# Reading a nanobody's interface with a STAS domain protein

A threonine on one of the target's helices is where the starting nanobody's framework and binding loops meet. The target is a STAS domain-containing protein from Planctomycetales, and the binder is a single antibody domain of 118 residues.

Target sequence: MSSADEQLKIYAVGKRTVLGFGGQEILGQTSVAEYRDHLLSLIEEHAAETVAFDLSGIAVIPSGMLGLLASLREHDVAVELFNLSDDIREVLAITRLDELLKVCDGPALAESDGEPSSGTDS

Starting binder: QVQLQESGGGLVQAGGSLRLSCAASGTINIDTLIGWYRQAPGKERELVAGIFYFGSTLYADSVKSRFTISRDNAKNTVYLQMNSLKPEDTAVYYCAALDFDPGLQTYWGQGTQVTVSS

Predicted structure:
């Protein structure tokens, strides 16, 4: 059993903040409010413009969590979803929530797409 | 088994208002999204508005600010208030309950016609 802090893993921070659940199922719904508070704090702290969620290992997503993800759009934040199970992908398509949340292919924690372009260090 | 009954559709002039109701019979779980969808002739069904058990709402961009979805949990009824109606809002409107309790289960109403004349 764990709090939202333990369940929500931070994989990268910044303008593009990447989060996930460490490949573990979301087990409870009592933490939707904690997730929301934590997410909004992270967005503000890191001036995030995009939040990407790695859904690896998640077979079922609670409806409250979907509502939370959609609500982030009200904060001028783009929401991207990665590594969806077939079941979650079908839910988004049937509900048409894929028109509001961007479903992306490929790894959520990309090495800055074309790493060499951003790898120019001194 | 869940059954959904829409009401409130009809013919209205552009600029007018209608209120749709979706009454549910049977058990609606707390992990359920209830939504309004619409389908115009020759087009794919599209999401109009949805409401989650805890009150979070969402809207298609095309109806944002004009439509309002609300819920009366005591009556198992969801409402769609449609203001400033346009001819392009003409469609059959469907109420749907989408239960995510392991694996998606969907329940659809029979639909109610909304016709907006110019």
């Amino acid at each position: 059993m764990s709090s939202a802090d333990e369940q929500l893993k931070i994989y990268a921070v910044g303008k593009r903040t990447v989060l996930g659940f460490g490949g573990q199922e979301i087990l409870g719904q009592t933490s939707v409010a904690e997730y929301r508070d934590h997410l909004l704090s992270l967005i503000e702290e890191h001036a995030a413009e995009t939040v990407a969620f790695d859904l690896s290992g998640i077979a079922v997503i609670p409806s409250g969590m979907l509502g939370l993800l959609a609500s982030l759009r009200e904060h001028d934040v783009a929401v991207e979803l990665f590594n969806l199970s077939d079941d979650i992908r079908e839910v988004l398509a049937i509900t048409r929530l894929d028109e509001l949340l961007k479903v992306c292919d490929g790894p959520a924690l990309a090495e800055s797409d074309g790493e060499p372009s951003s790898g120019t260090d001194s | 088994q869940v059954q959904l009954q829409e009401s409130g559709g009809g013919l209205v002039q552009a600029g007018g208002s209608l209120r749709l109701s979706c009454a549910a019979s049977g058990t609606i779980n707390i992990d359920t999204l209830i939504g309004w969808y619409r389908q115009a002739p020759g087009k794919e069904r599209e999401l109009v508005a949805g409401i989650f058990y805890f009150g979070s709402t969402l809207y298609a961009d095309s109806v944002k600010s004009r439509f309002t979805i609300s819920r009366d949990n005591a009556k198992n009824t969801v409402y769609l208030q449609m203001n400033s109606l346009k001819p392009e809002d003409t469609a059959v409107y469907y109420c749907a309950a989408l239960d995510f309790d392991p694996g998606l289960q969907t329940y659809w109403g029979q639909g109610t016609q909304v016709t907006v004349s110019s």

Numbering is sequential along each chain, with no antibody scheme. The threonine is target T95, which lies against binder L33 in CDR1, Y37 in the framework and L98 in CDR3. Nearby, binder F52 and F100 cover helical surface, while binder E44 and D61 form salt bridges with target R96 and R73, respectively.

All structures and outcomes here are computed, not measured. Each candidate makes one or more swaps in the running best, which is initially the starting binder.

## L58K+T106V

Problem: Does L58K+T106V make a worse binder than the running best?

Solution: Yes, it is predicted to bind worse. Binder L58 in CDR2 rests on target L97 and L100, while T106 in CDR3 has no regular partner. A charged lysine may suit those leucines poorly, but the candidate cannot be placed reliably, and neither swap is tested alone. Both are dropped.

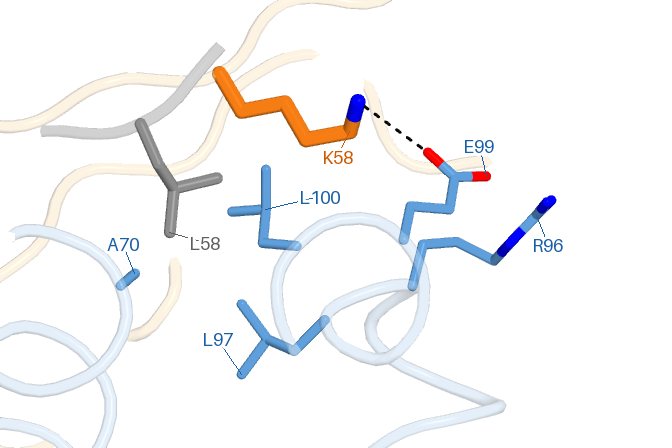
L58K near target L97 and L100, with the old side chain gray, the new one orange and target residues blue. Throughout, dashed lines are the polar contacts of just the one model drawn; the discussion ignores those that don't recur across predictions.

## I30F+L33W

Problem: Should I30F+L33W be considered a gain-of-binding variant?

Solution: No, the predicted effect is neutral. Both swaps put aromatic rings in CDR1, where binder I30 makes no lasting contact and L33 touches target T95. The modelled placement is uncertain, so what the rings do is unknown. The running best stands.

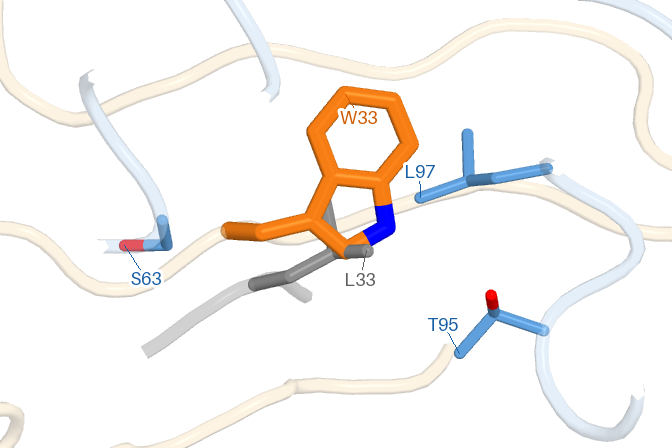
L33W with target S63, T95 and L97.

## T32Q

Problem: What is the verdict on T32Q?

Solution: Neutral, by prediction. Binder T32 in CDR1 only grazes target S63, whereas the glutamine variant makes a backbone hydrogen bond to it. Such a bond may merely replace one to water, which would explain the lack of benefit. The swap is not kept.

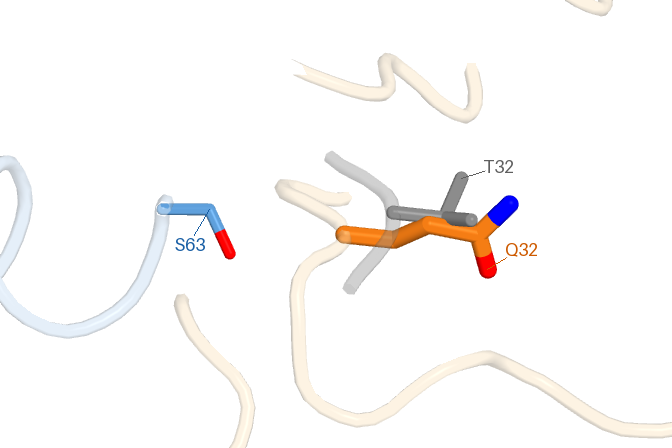
T32Q beside target S63.

## L33P+Y59F+L98I+F100L

Problem: True or false: L33P+Y59F+L98I+F100L weakens binding.

Solution: True, the computed binding is weaker. Beforehand, binder L33 and L98 contact target T95, binder F100 covers target S63, L66 and V91, and binder Y59 brushes target L100. No dependable arrangement emerges afterward. Proline may strain CDR1, and leucine offers less surface than phenylalanine, but the blame cannot be divided. All are discarded.

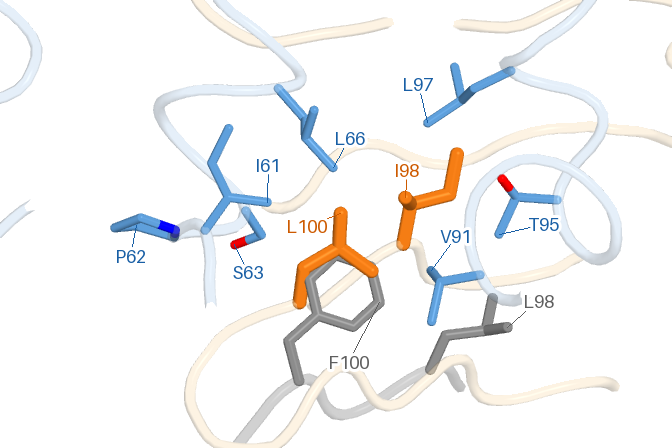
F100L and L98I with target S63, L66, V91 and T95.

## S56D

Problem: Is the binder worse after S56D than the running best is?

Solution: No, it is predicted to bind far better. Binder S56 in CDR2 has no consistent contact. Aspartate forms a salt bridge with target R36 and sits against target G67, while binder I30 gains a backbone hydrogen bond to target S63. The likely cause is the pairing of a negative carboxylate with a positive arginine. This candidate becomes the running best.

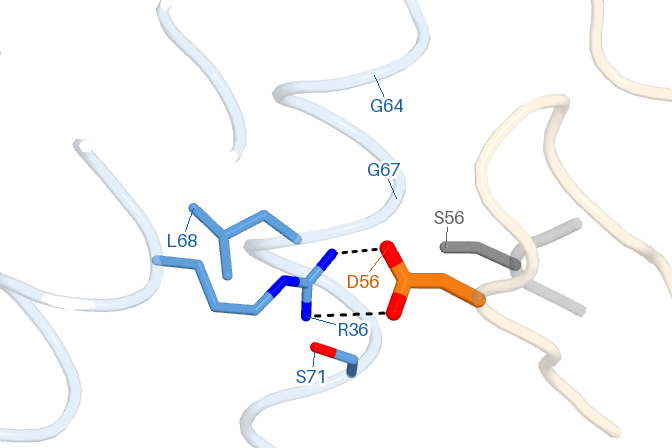
S56D with target R36, G67 and S71.

## D56L

Problem: Does D56L count as a gain-of-binding variant?

Solution: No, it loses binding in the model. Leucine lies against target R36, L68 and S71, but cannot form the salt bridge. Binder I30 and D31 also lose their hydrogen bonds to target S63. Nonpolar contact appears to be a poor substitute for charge here, and D56 stays.

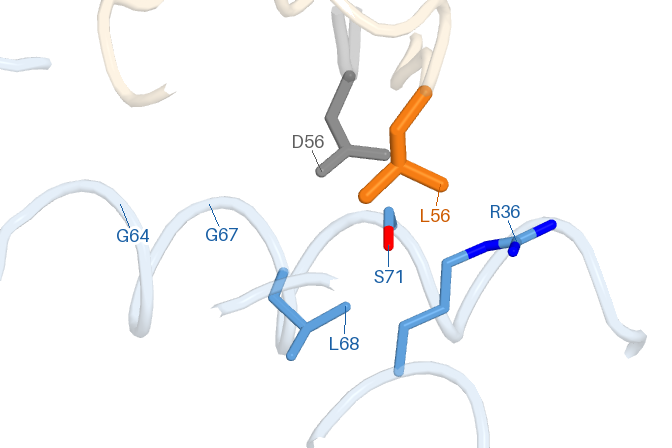
D56L with target R36, L68 and S71.

## F54L+L98I

Problem: What is the verdict on F54L+L98I?

Solution: Beneficial, as computed. In CDR2, binder F54 only skims target Q29 and G64, whereas leucine settles on target V32. In CDR3, I98 keeps target T95 and adds I94. Binder L104 also reaches target E90, though binder I30 loses its hydrogen bond. A better nonpolar fit at either position could explain the gain. Both swaps carry forward, including L98I, which earlier belonged to a losing set.

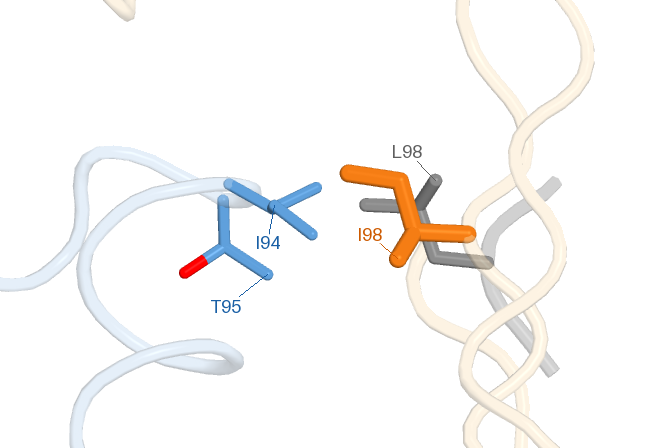
L98I beside target I94 and T95.

## L33F+Y53V+L58V+T106D

Problem: True or false: L33F+Y53V+L58V+T106D makes a weaker binder.

Solution: False, it is expected to be stronger. Binder F33 keeps target T95 and extends to L97. Binder V53 lightly touches target S63 and G64, where tyrosine had no stable contact. Binder V58 meets target A70 and L100, as leucine does in the running best, and position 106 still just brushes target I94.

Elsewhere, binder F52 trades target S63 for A70, binder F100 leaves target T95, and binder L104 leaves target E90. These mixed changes single out no cause. The whole set joins the running best.

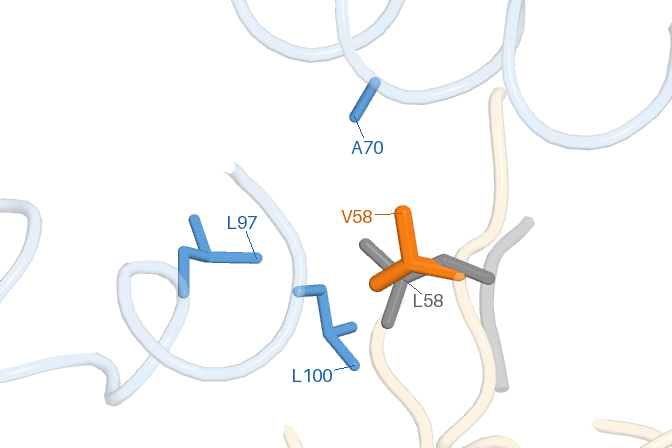
L58V with target A70, L97 and L100.

## P102K+L104I

Problem: Does P102K+L104I leave a worse binder than the running best?

Solution: No, the modelled binding is better. In CDR3, binder P102 touches target D87, but the lysine finds no steady partner. Binder L104 is by now disengaged, whereas isoleucine nestles against target E90, V91 and I94. That nonpolar packing plausibly outweighs the loss of binder D31's hydrogen bonds to target S63, although the swaps are not separated. Both are kept.

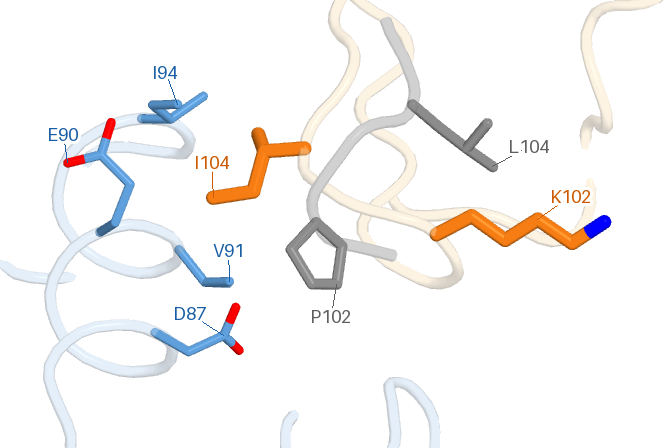
L104I and P102K with target D87, E90, V91 and I94, the old binder laid onto the new pose.

## D56G

Problem: Should D56G be considered a gain-of-binding variant?

Solution: No, it is predicted to lose binding. Without a side chain, position 56 gives up the bridge to target R36 and scarcely reaches target G67 and S71. Neighboring binder F52, V53 and L54 each shed contact, and new contacts from binder D31 and F52 to target S63 do not compensate. Aspartate may help seat all of CDR2, and it is retained.

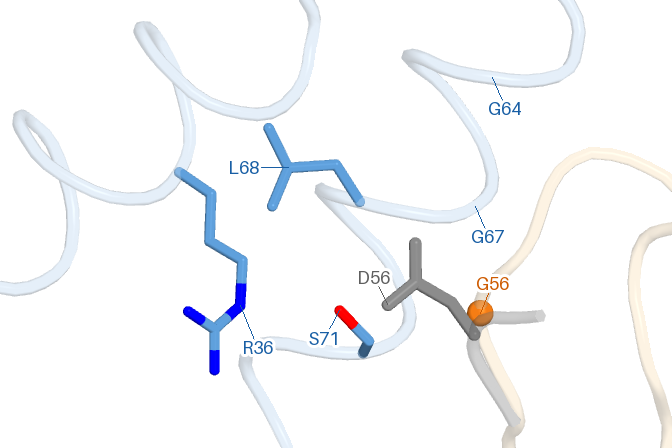
D56G with target R36, G67 and S71.

## F52Q+I98S

Problem: What is the verdict on F52Q+I98S?

Solution: Strongly detrimental, by prediction. Binder F52 spans target L66, G67, A70 and L97, while glutamine only grazes target V32, G64 and L68. Binder position 98 leaves target I94 and T95 for a backbone hydrogen bond to S63. The nanobody shifts, gaining CDR1 hydrogen bonds while losing CDR2 packing. Making both nonpolar contacts polar probably unseats it, and neither swap is kept.

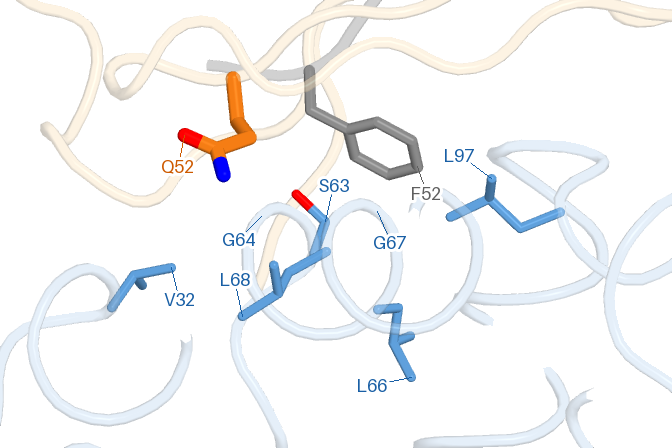
F52Q with target V32, G64, L66, G67, L68 and L97.

## I98R

Problem: True or false: I98R makes the binder weaker.

Solution: True, its computed binding falls. Arginine keeps the contacts with target I94 and T95 and adds a hydrogen bond to the I94 backbone, while binder F100 regains target T95. The contacts alone do not explain the loss. One possibility is the cost of partly burying a charge without an acidic partner. I98 remains.

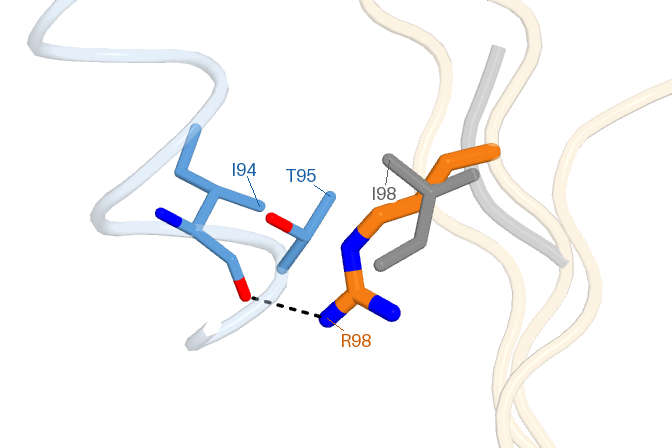
I98R beside target I94 and T95.

## D56T+F100Y

Problem: Is the binder worse after D56T+F100Y than the running best is?

Solution: Yes, it is expected to bind worse. Binder T56 keeps target G67 but loses S71 and the R36 bridge. Binder Y100 keeps target S63 and V91 but loses L66. The missing charge could account for the result, so the added hydroxyl on the ring cannot be judged separately. The running best is unchanged.

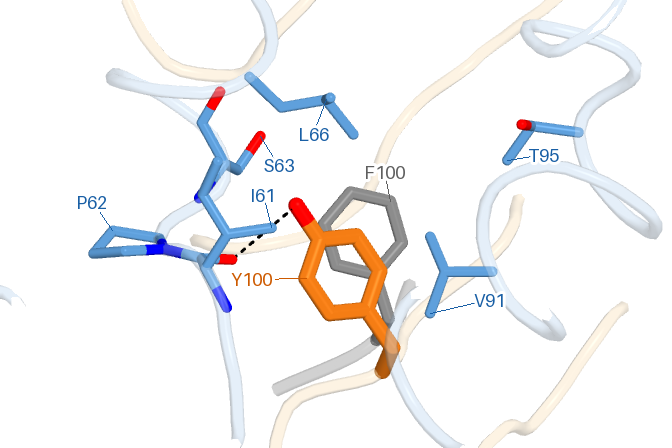
F100Y with target S63, L66 and V91.

## F52H+D56S

Problem: Does F52H+D56S qualify as a gain-of-binding variant?

Solution: No, the model shows a large loss. Binder H52 touches only target G64, abandoning the patch that phenylalanine covers, and binder S56 holds nothing steadily. Binder L47, V53 and L54 also lose contacts. Giving up nonpolar cover and the salt bridge together probably explains the size of the drop. Both swaps are dropped.

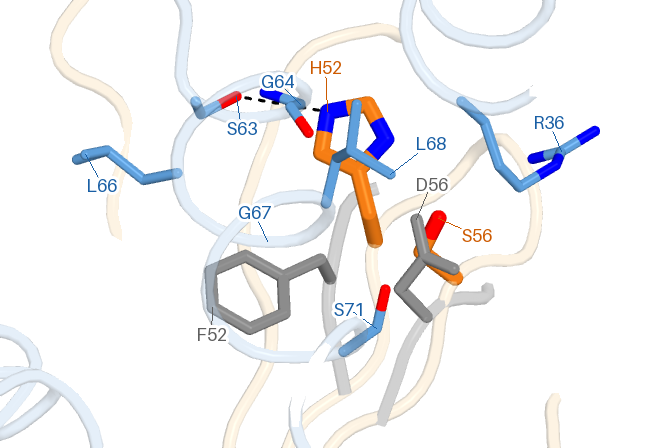
F52H and D56S with target R36, G64, L66 and G67.

## F33Y+D56I

Problem: What is the verdict on F33Y+D56I?

Solution: Detrimental, as modelled. Binder Y33 contacts target T95, as phenylalanine does. Binder I56 lies on target G64 and G67 but forfeits the R36 bridge, the likelier source of harm. A new salt bridge between binder K64 and target E74 does not rescue the candidate, which is set aside.

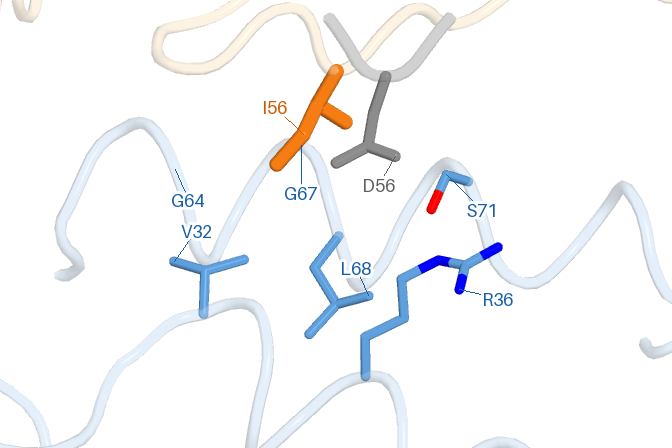
D56I with target R36, G64 and G67.

## F52Y+D56G+V58L+Y59T

Problem: True or false: F52Y+D56G+V58L+Y59T weakens binding.

Solution: True, it is predicted to be much weaker. These CDR2 swaps alter the ring over target L66 and G67, the bridge to target R36, the contact with target A70 and L100, and the residue making a backbone hydrogen bond to target R73. The new placement is too uncertain to interpret. D56G is unfavorable alone, but the others' shares are unknown. None carries forward.

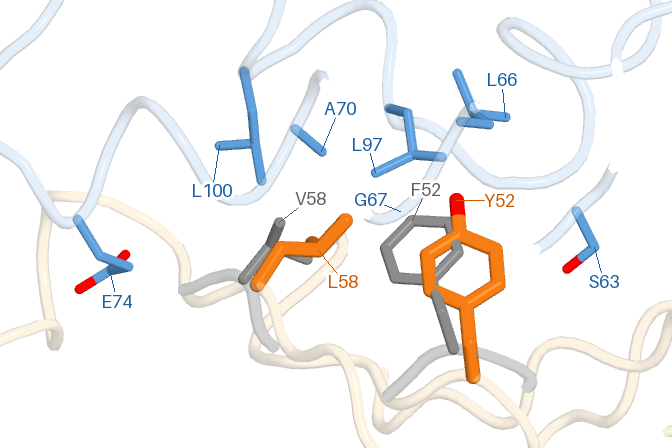
F52Y and V58L with target L66, G67, A70, L97 and L100, the variant laid onto the earlier design's pose.

## D56Y+D106I

Problem: Does D56Y+D106I make a worse binder than the running best?

Solution: Yes, the computed binding is worse. Binder Y56 spreads across target V32, R36, G67, L68 and S71, and binder I106 rests on target I94, which aspartate only brushes. Broader contact apparently cannot replace the salt bridge, though neither swap is isolated. The running best stands.

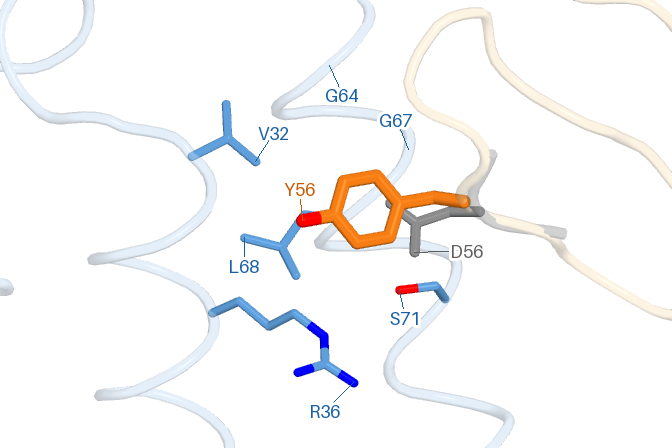
D56Y with target V32, R36, G67, L68 and S71.

## The overall best design

The best design is the candidate that adds P102K+L104I. Relative to the start, it carries L33F+Y53V+F54L+S56D+L58V+L98I+P102K+L104I+T106D. Its interface is modelled with confidence, and it is predicted to bind far better than the starting binder.

Final sequence: QVQLQESGGGLVQAGGSLRLSCAASGTINIDTFIGWYRQAPGKERELVAGIFVLGDTVYADSVKSRFTISRDNAKNTVYLQMNSLKPEDTAVYYCAAIDFDKGIQDYWGQGTQVTVSS

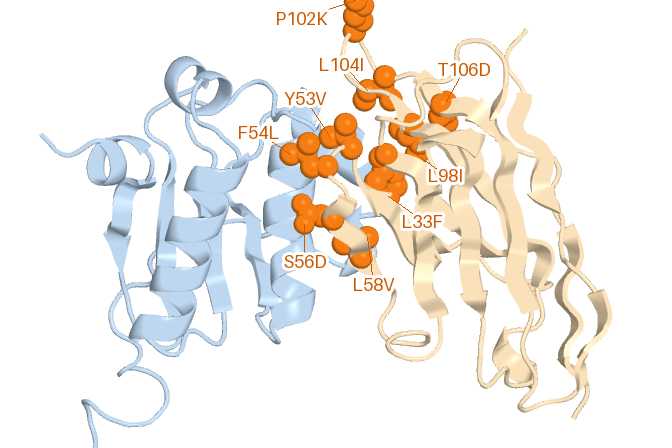
The final complex, with the target pale blue, the binder pale orange and side chains that differ from the start as orange spheres.

## What this target wants

The predictions most clearly favor aspartate at binder position 56, facing target R36. Every candidate that replaces it fares worse, whether the substitute is small, polar, aliphatic or aromatic.

Around that charge pair, they favor nonpolar cover. Binder F52 lies across target L66, G67, A70 and L97, and binder F100 across target S63, L66 and V91. Branched binder I98 and I104 share the target helix from E90 to T95, while binder L54 meets target V32 and binder V58 meets target A70 and L100. Binder F33 rests on target T95. These preferences come from combined swaps and are less certain individually.

The framework contributes too, although no swap tests its core contacts. Binder Y37 hydrogen-bonds to the target T95 backbone, binder L47 lies on target R96, L97 and L100, and binder D61 and K64 pair with target R73 and D76, respectively.

The predictions argue against removing the charge at binder 56 or placing arginine at 98, and more tentatively against polar replacements at 52 and 98. Extra hydrogen bonds or broader contact do not reliably help. They favor keeping the aspartate paired with target R36 and fitting nonpolar side chains along the helices around it.